Changing a nanobody against a bacterial MmcQ-like protein

The target is an MmcQ-like protein from bacteria: MADYPDVPEEFLARVRTRCAGLPEAVEERAWRGTRWRVGQRTFAHLLEVDGGKPASYAEASGLDSGSVLTFRATGPELVALSIAPHPFFKPRWAANVVGLVLDADTDWDEVGELLVESFCASAPKKLADRVDRPA

The starting nanobody, numbered sequentially rather than by an antibody scheme: QLQLQESGPGLVKPSETLSLTCTVSGGSVSSHISLWSWIRQPPGKGLEWIGHIYYSGSTNYNPSLKNRVTISVDTSKNQFSLKLSSVTAADTAVYYCARSRVWRPGRYSRGQGTLVTVSS

Predicted structure:
């Protein structure tokens, strides 16, 4: 029985570090890869596309193989990110979810800002209000 | 953490070109979702937007300055630059480089600023 690949440990560590300070965020294994949630809402999902699978992620990202991070966006941010070029992509399966292809050129400070926004869009106001949101 | 640092001469003679560089760290000038801006504050006055550049090289300039302004990006050095030609004393100001997201273009993360004086 073959296991599907995990994302590179470096990418997992990078995302974990950015999520660790978010109040009541929970890291857990998802159906594939790792997810971060607050309450019942997933605000980040990190997974590997391999051999064109999962098909919905491969189709949306244009990858046959590679690491992707999905996160939530709303309002003007969602509009802008939905039409942004690679490394961003827009999954069709959820209205308020955006994807990002991760690689050696990934801007991890930018990822951190996007994850804070995704958390704040997903969390109760009480928890979102505890987070500093940089410009 | 994003940091922006202005550099360049603090004194420029009238009619010459003011030239400043912004060095970006904790982020990339190649960001597809960022606008890289120059703004300035003349003594005793409010902030004035000079212009911005997108990673593609696409620019937008303040109409009152556009004939004298060039903004450029150097991805290999992670820098973007300002040239303002034919300066006069009216161009004396504190100059700031700044980043905003494309969906909120007026909300800046900005540097500490650098004073440029136009004087003989």
């Amino acid at each position: 029985m073959a296991d599907y690949p995990d994302v590179p440990e470096e990418f997992l560590a990078r995302v974990r570090t950015r999520c660790a300070g978010l109040p009541e965020a929970v890291e857990e294994r998802a159906w594939r890869g790792t997810r971060w949630r607050v309450g019942q809402r997933t605000f980040a999902h990190l997974l590997e596309v391999d051999g064109g699978k999962p098909a919905s992620y491969a189709e949306a990202s244009g990858l046959d193989s590679g690491s992707v991070l999905t996160f939530r966006a709303t309002g003007p941010e969602l509009v802008a990110l939905s039409i942004a070029p690679h490394p961003f992509f827009k999954p069709r399966w959820a209205a308020n979810v955006v994807g990002l292809v991760l690689d050696a050129d990934t801007d991890w400070d930018e990822v951190g800002e996007l994850l804070v926004e995704s958390f704040c869009a997903s969390a109760p106001k009480k928890l979102a209000d505890r987070v500093d949101r940089p410009a | 953490q994003l940091q922006l640092q202005e550099s360049g001469p603090g004194l420029v003679k009238p009619s010459e070109t003011l030239s400043l560089t912004c060095t970006v760290s904790g982020g990339s000038v190649s960001s597809h979702i960022s606008l890289w801006s120059w703004i300035r504050q003349p003594p005793g006055k409010g902030l004035e937007w000079i212009g911005h550049i997108y990673y593609s090289g696409s620019t937008n300039y303040n109409p009152s300055l556009k004939n004298r302004v060039t903004i450029s990006v150097d991805t290999s050095k992670n820098q973007f630059s300002l040239k303002l030609s034919s300066v006069t004393a009216a161009d004396t100001a504190v100059y700031y480089c700044a980043r905003s997201r494309v969906w909120r273009p007026g909300r800046y993360s900005r540097g500490q600023g650098t004073l440029v004086t136009v004087s003989s």

Every structure and outcome here is a computed view of the interface, not a laboratory measurement.

(1) The change is H32T; predicted binding is enhanced. In CDR1, the binder's His32 rests against the target's Pro85 and hydrogen-bonds to the backbone of its His86. Threonine keeps the proline contact but gives up the hydrogen bond, while the binder's Arg99 gains a salt bridge to the target's Asp109. A compact side chain seems to be enough beside this target loop, and it may let the rest of the interface settle more favorably. H32T is carried forward into the parent, the best design so far, on which the next variant is built.

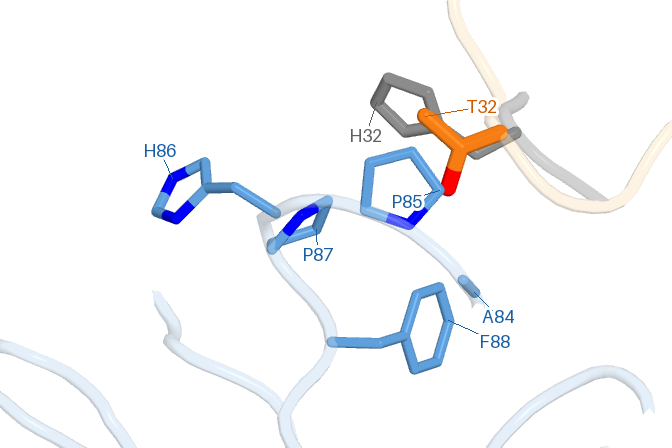
H32T beside target residues Ala84 to Phe88, with the old side chain in gray, the new one in orange and the target's residues in blue. These views use one predicted model apiece and draw its polar contacts as dashes; the description keeps to bonds found in a majority of the models.

(2) V102I is expected to leave binding about as it is. Val102, in the binder's CDR3, only grazes Ala80 on a target helix. Isoleucine is one carbon larger and makes fuller contact with that alanine, but so small a patch of nonpolar surface apparently adds little. The parent keeps valine.

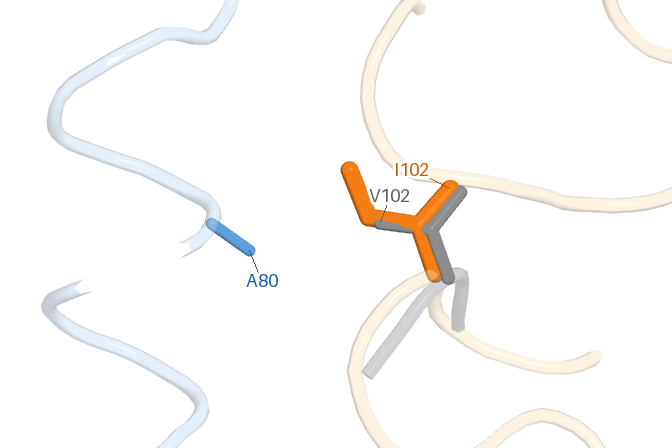
V102I beside the target's Ala80.

(3) In the modelled complex, the Y55E variant binds far less favorably than the parent. The binder's Tyr55, in CDR2, lies against the target's Pro85, a common pairing of an aromatic ring with proline. With glutamate, the nanobody cannot be placed reliably, so there are no new contacts to interpret. Losing the ring and bringing a negative charge toward an acidic target are both plausible causes. Tyrosine stays.

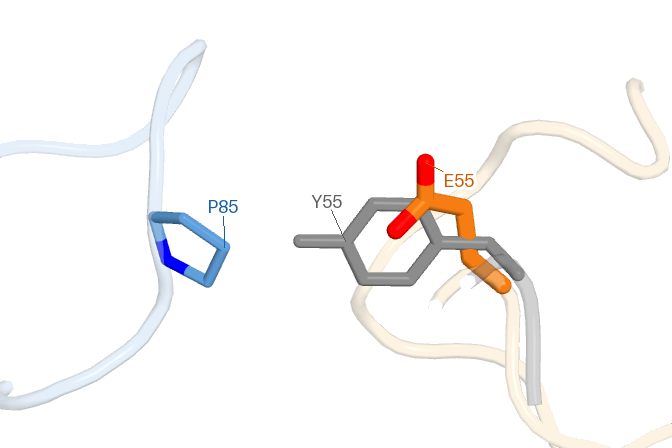
Y55E laid onto the parent's pose, near the target's Pro85.

(4) With R101F, predicted binding is greatly diminished. Arg101 in the binder's CDR3 forms salt bridges with Glu110 and Glu113, which sit about a turn apart on a target helix. Phenylalanine still touches both but has no charge to offer them. The binder's Trp103 also picks up a contact with the target's Leu114, which does not make up the difference. This suggests that charge pairing matters more here than filling space, and the parent keeps arginine.

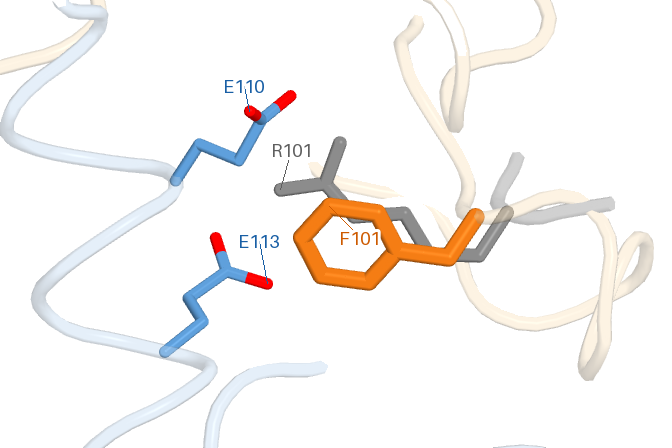
R101F with the target's Glu110 and Glu113.

(5) Together, R101Y and W103F are expected to weaken binding severely. In the parent's CDR3, Arg101 pairs with the two target glutamates, and Trp103 covers a helical patch made of the target's Pro76, Glu77, Ala80 and Leu81. The variant removes the charge from one position and shrinks the ring at the other, and no trustworthy arrangement of the complex emerges. Either change could be costly, and their effects cannot be separated here. Neither is kept.

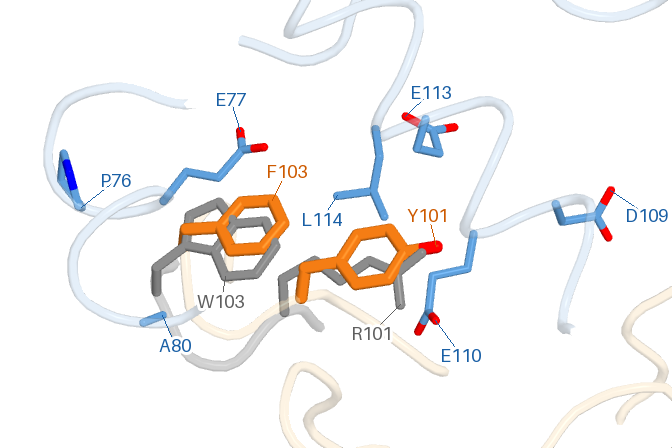
R101Y and W103F, with target residues including Pro76, Glu77, Ala80, Glu110 and Glu113.

(6) The variant carrying S28M and G106D is modelled as binding more favorably than the parent. In CDR1, the binder's residue 28 hydrogen-bonds to the target's Asp107 through its own backbone, so the bond can survive a new side chain. Methionine keeps it and adds packing against the target's Asp105 and Asp107. Residue 106, in the binder's CDR3, makes no lasting target contact as either glycine or aspartate. Elsewhere, the target's Asp109 loses its salt bridge to the binder's Arg99 and gains a hydrogen bond with the backbone of the binder's Gln1. The methionine offers the more visible explanation, but neither change is tested alone. Both enter the parent.

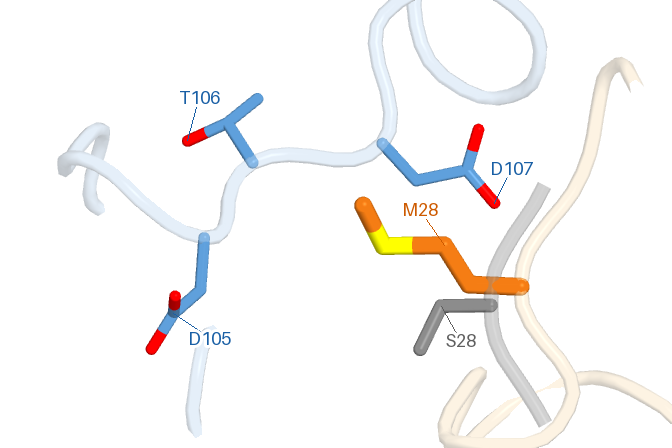
S28M beside the target's Asp105, Thr106 and Asp107.

(7) The change is S31A; predicted binding falls sharply. The binder's Ser31, in CDR1, hydrogen-bonds to the target's Glu110. Alanine lacks the hydroxyl and only brushes Glu110 and Asp107. The binder also loses the Gln1 bond to the target's Asp109 and the Met28 contact with its Asp105. The likely lesson is that one small hydroxyl can matter a great deal when it satisfies a carboxylate at an interface. Serine stays.

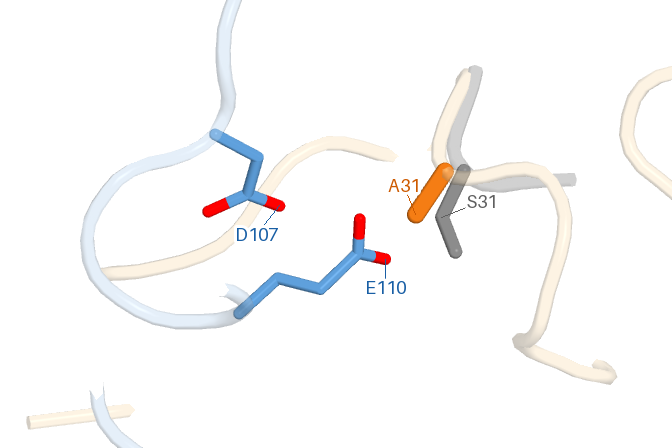
S31A with the target's Asp107 and Glu110.

(8) The pair T32Y and I33M is expected to weaken binding. In the parent's CDR1, Thr32 touches the target's Pro85, and Ile33 sits against its Leu81, Phe88 and Glu110. The much larger tyrosine reaches the target's Pro87, Phe88, Leu100, Asp105 and Thr106, with hydrogen bonds to Thr106 and the backbone of Asp107. Met33 keeps Phe88 and Glu110 but trades Leu81 for Asp107. The nanobody shifts, giving its Tyr54 and Tyr55 new contacts on the target's Pro85 loop, while its Gln1 and Met28 lose their backbone hydrogen bonds. The new contacts may come at the price of a better overall fit, though neither change can be blamed alone. The parent is unchanged.

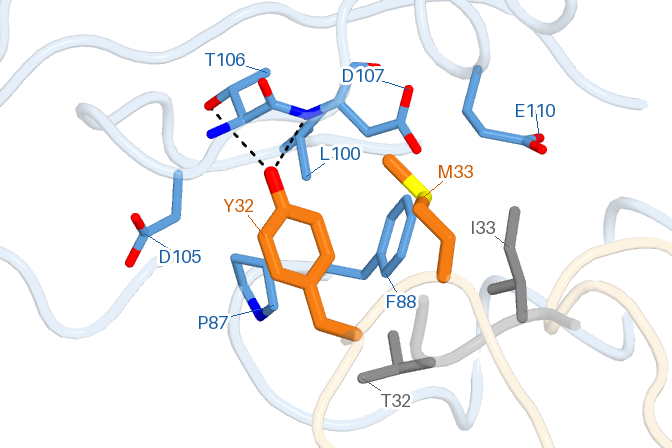
T32Y and I33M among target residues including Pro87, Phe88, Thr106, Asp107 and Glu110.

(9) In the computed complex, the R99Y variant binds much less favorably than the parent. Arg99, in the binder's CDR3, forms a salt bridge with the target's Glu113, whereas tyrosine finds no stable partner. The binder's Arg104 pairs with Glu113 in its place, without rescuing the variant. It seems to matter which position supplies the positive charge. Arg99 is retained.

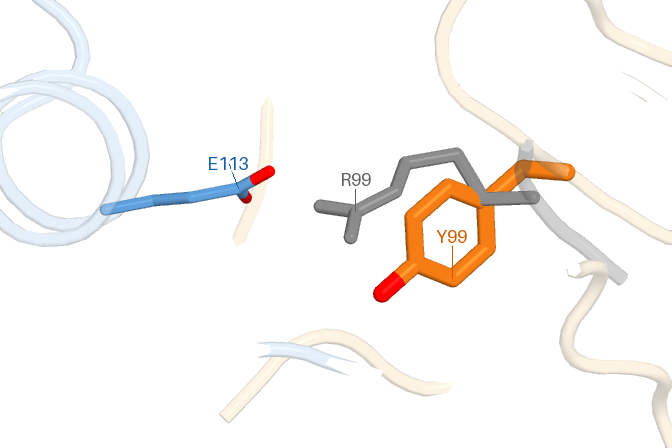
R99Y near the target's Glu113.

(10) With S31N and R101L, predicted binding is greatly diminished. In the binder's CDR1, Asn31 still touches the target's Glu110 but hydrogen-bonds to Asp107 instead. In CDR3, Leu101 gives up both salt bridges and lies against Pro134 and Ala135 at the end of the target chain, making a backbone hydrogen bond to Ala135. The binder's Arg104 gains a salt bridge to the target's Glu117 but also approaches its like-charged Arg133, and the binder's Gln1 and Met28 lose their hydrogen bonds. Glu110 is thus deprived of two polar partners at once, a plausible cause given the earlier single changes at these positions. Both changes are dropped.

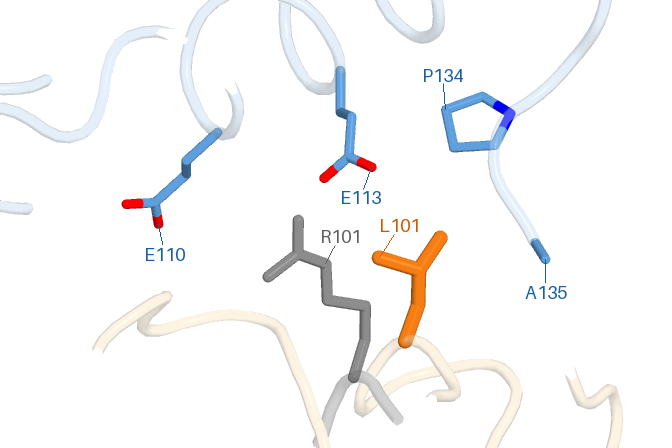
R101L with the target's Glu110, Glu113, Pro134 and Ala135.

(11) Y55W is expected to weaken binding. Tryptophan at this CDR2 position rests on the target's Pro85 just as tyrosine does, so the larger ring gains no new partner. The only contact lost is between the binder's Met28 and the target's Asp105, which does not clearly explain the result. The parent keeps tyrosine.

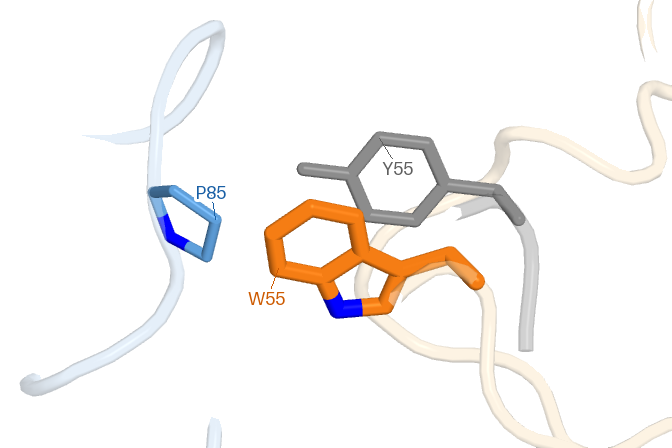
Y55W beside the target's Pro85.

(12) The W103P variant is modelled as binding far less favorably than the parent. The binder's Trp103 spreads its broad ring over the target's Pro76, Glu77, Ala80 and Leu81. Proline is too small to cover that patch and also restricts the backbone, which could reshape CDR3. Both reasons are inferences, because the variant's placement on the target is too uncertain to read. Tryptophan stays.

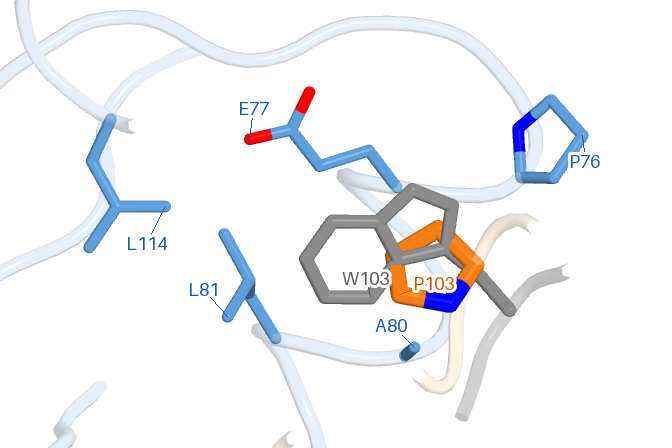
W103P laid onto the parent's pose, with the target's Pro76, Glu77, Ala80, Leu81 and Leu114.

(13) The change is G27A; predicted binding is diminished. Gly27, in the binder's CDR1, makes only glancing contact with the target's Asp107 and Asp109. Alanine retains just the faint touch on Asp107, and the neighboring Met28 loses contact with the target's Asp105. These small differences explain little. Glycine may allow a backbone shape that alanine disfavors, and the parent keeps it.

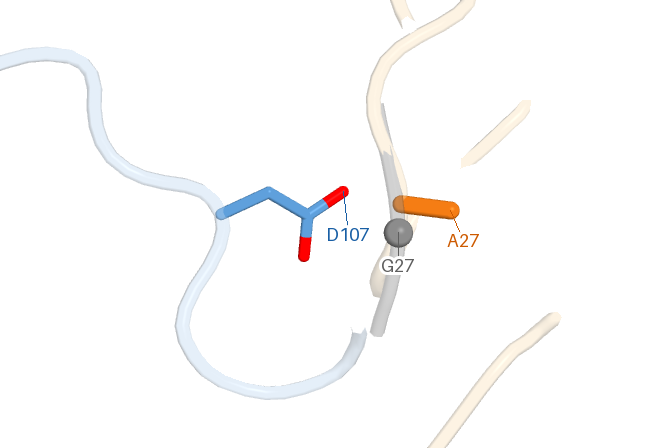
G27A near the target's Asp107.

(14) G26H is expected to improve binding. This CDR1 position sits at the edge of the interface, where glycine and histidine alike only skim the target's Asp109. No contact is gained, and the binder loses those of Gln1, Met28 and Tyr55 with the target's Asp109, Asp105 and Pro85, respectively. The contacts therefore do not account for the improvement, and they caution against blaming earlier setbacks on the loss of Asp105 packing alone. G26H joins the parent.

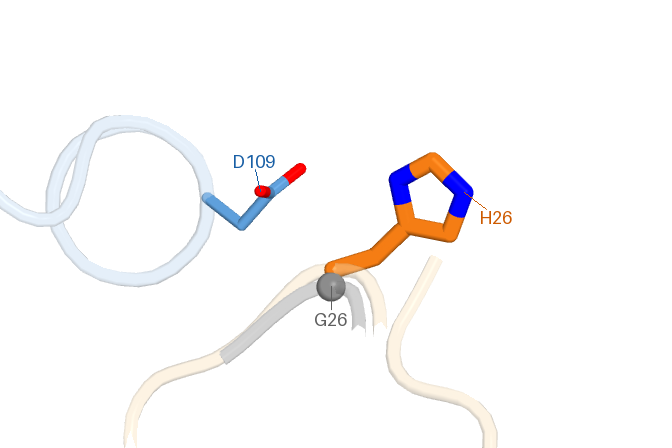
G26H near the target's Asp109.

(15) In the modelled complex, the R101N variant binds far less favorably than the parent. Asparagine is polar, but it is short and neutral. Where the binder's Arg101 bridges the target's Glu110 and Glu113, it holds no consistent contact at all. Taken with the other replacements at this CDR3 position, this points to a need for positive charge on a long side chain. Arginine is retained.

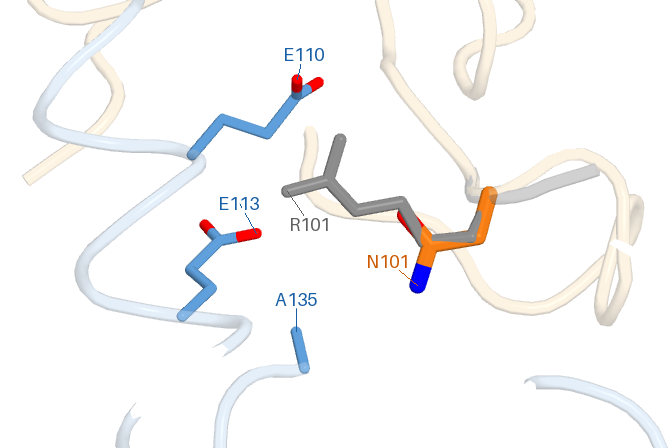
R101N with the target's Glu110, Glu113 and Ala135.

The best design overall carries G26H, S28M, H32T and G106D. It is predicted to bind far more favorably than the starting nanobody, and its interface is modelled with confidence.

Its sequence is: QLQLQESGPGLVKPSETLSLTCTVSHGMVSSTISLWSWIRQPPGKGLEWIGHIYYSGSTNYNPSLKNRVTISVDTSKNQFSLKLSSVTAADTAVYYCARSRVWRPDRYSRGQGTLVTVSS

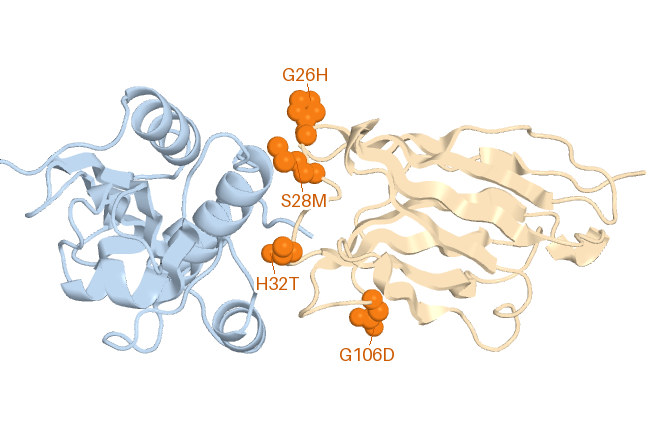
The final complex, with the target in pale blue, the binder in pale orange and the side chains that differ from the start as orange spheres.

Against this target, the predictions favor a binder that supplies partners for the acidic helix bearing Glu110 and Glu113. The binder's Arg101 pairs with both glutamates, Arg99 adds a salt bridge to Glu113, and Ser31 offers a hydroxyl to Glu110. Every variant that replaces one of these three fares much worse. The predictions also favor a broad aromatic side chain at binder position 103, where tryptophan covers the target's Pro76, Glu77, Ala80 and Leu81, although proline is the only replacement tested alone. The binder's Ile33 adds packing against the target's Leu81, Phe88 and Glu110.

Around that core, the favored binder has a compact threonine at 32 beside the target's Pro85, glycine at 27, tyrosine at 55, and a backbone hydrogen bond from position 28 to the target's Asp107. Its Met28 and Asp106 are supported only as a pair, and His26 helps for no evident reason. The predictions argue against neutral replacements for the two arginines, removing the hydroxyl at 31, proline at 103, glutamate or tryptophan at 55, and the T32Y and I33M combination, which gains contacts but moves the nanobody out of its earlier position.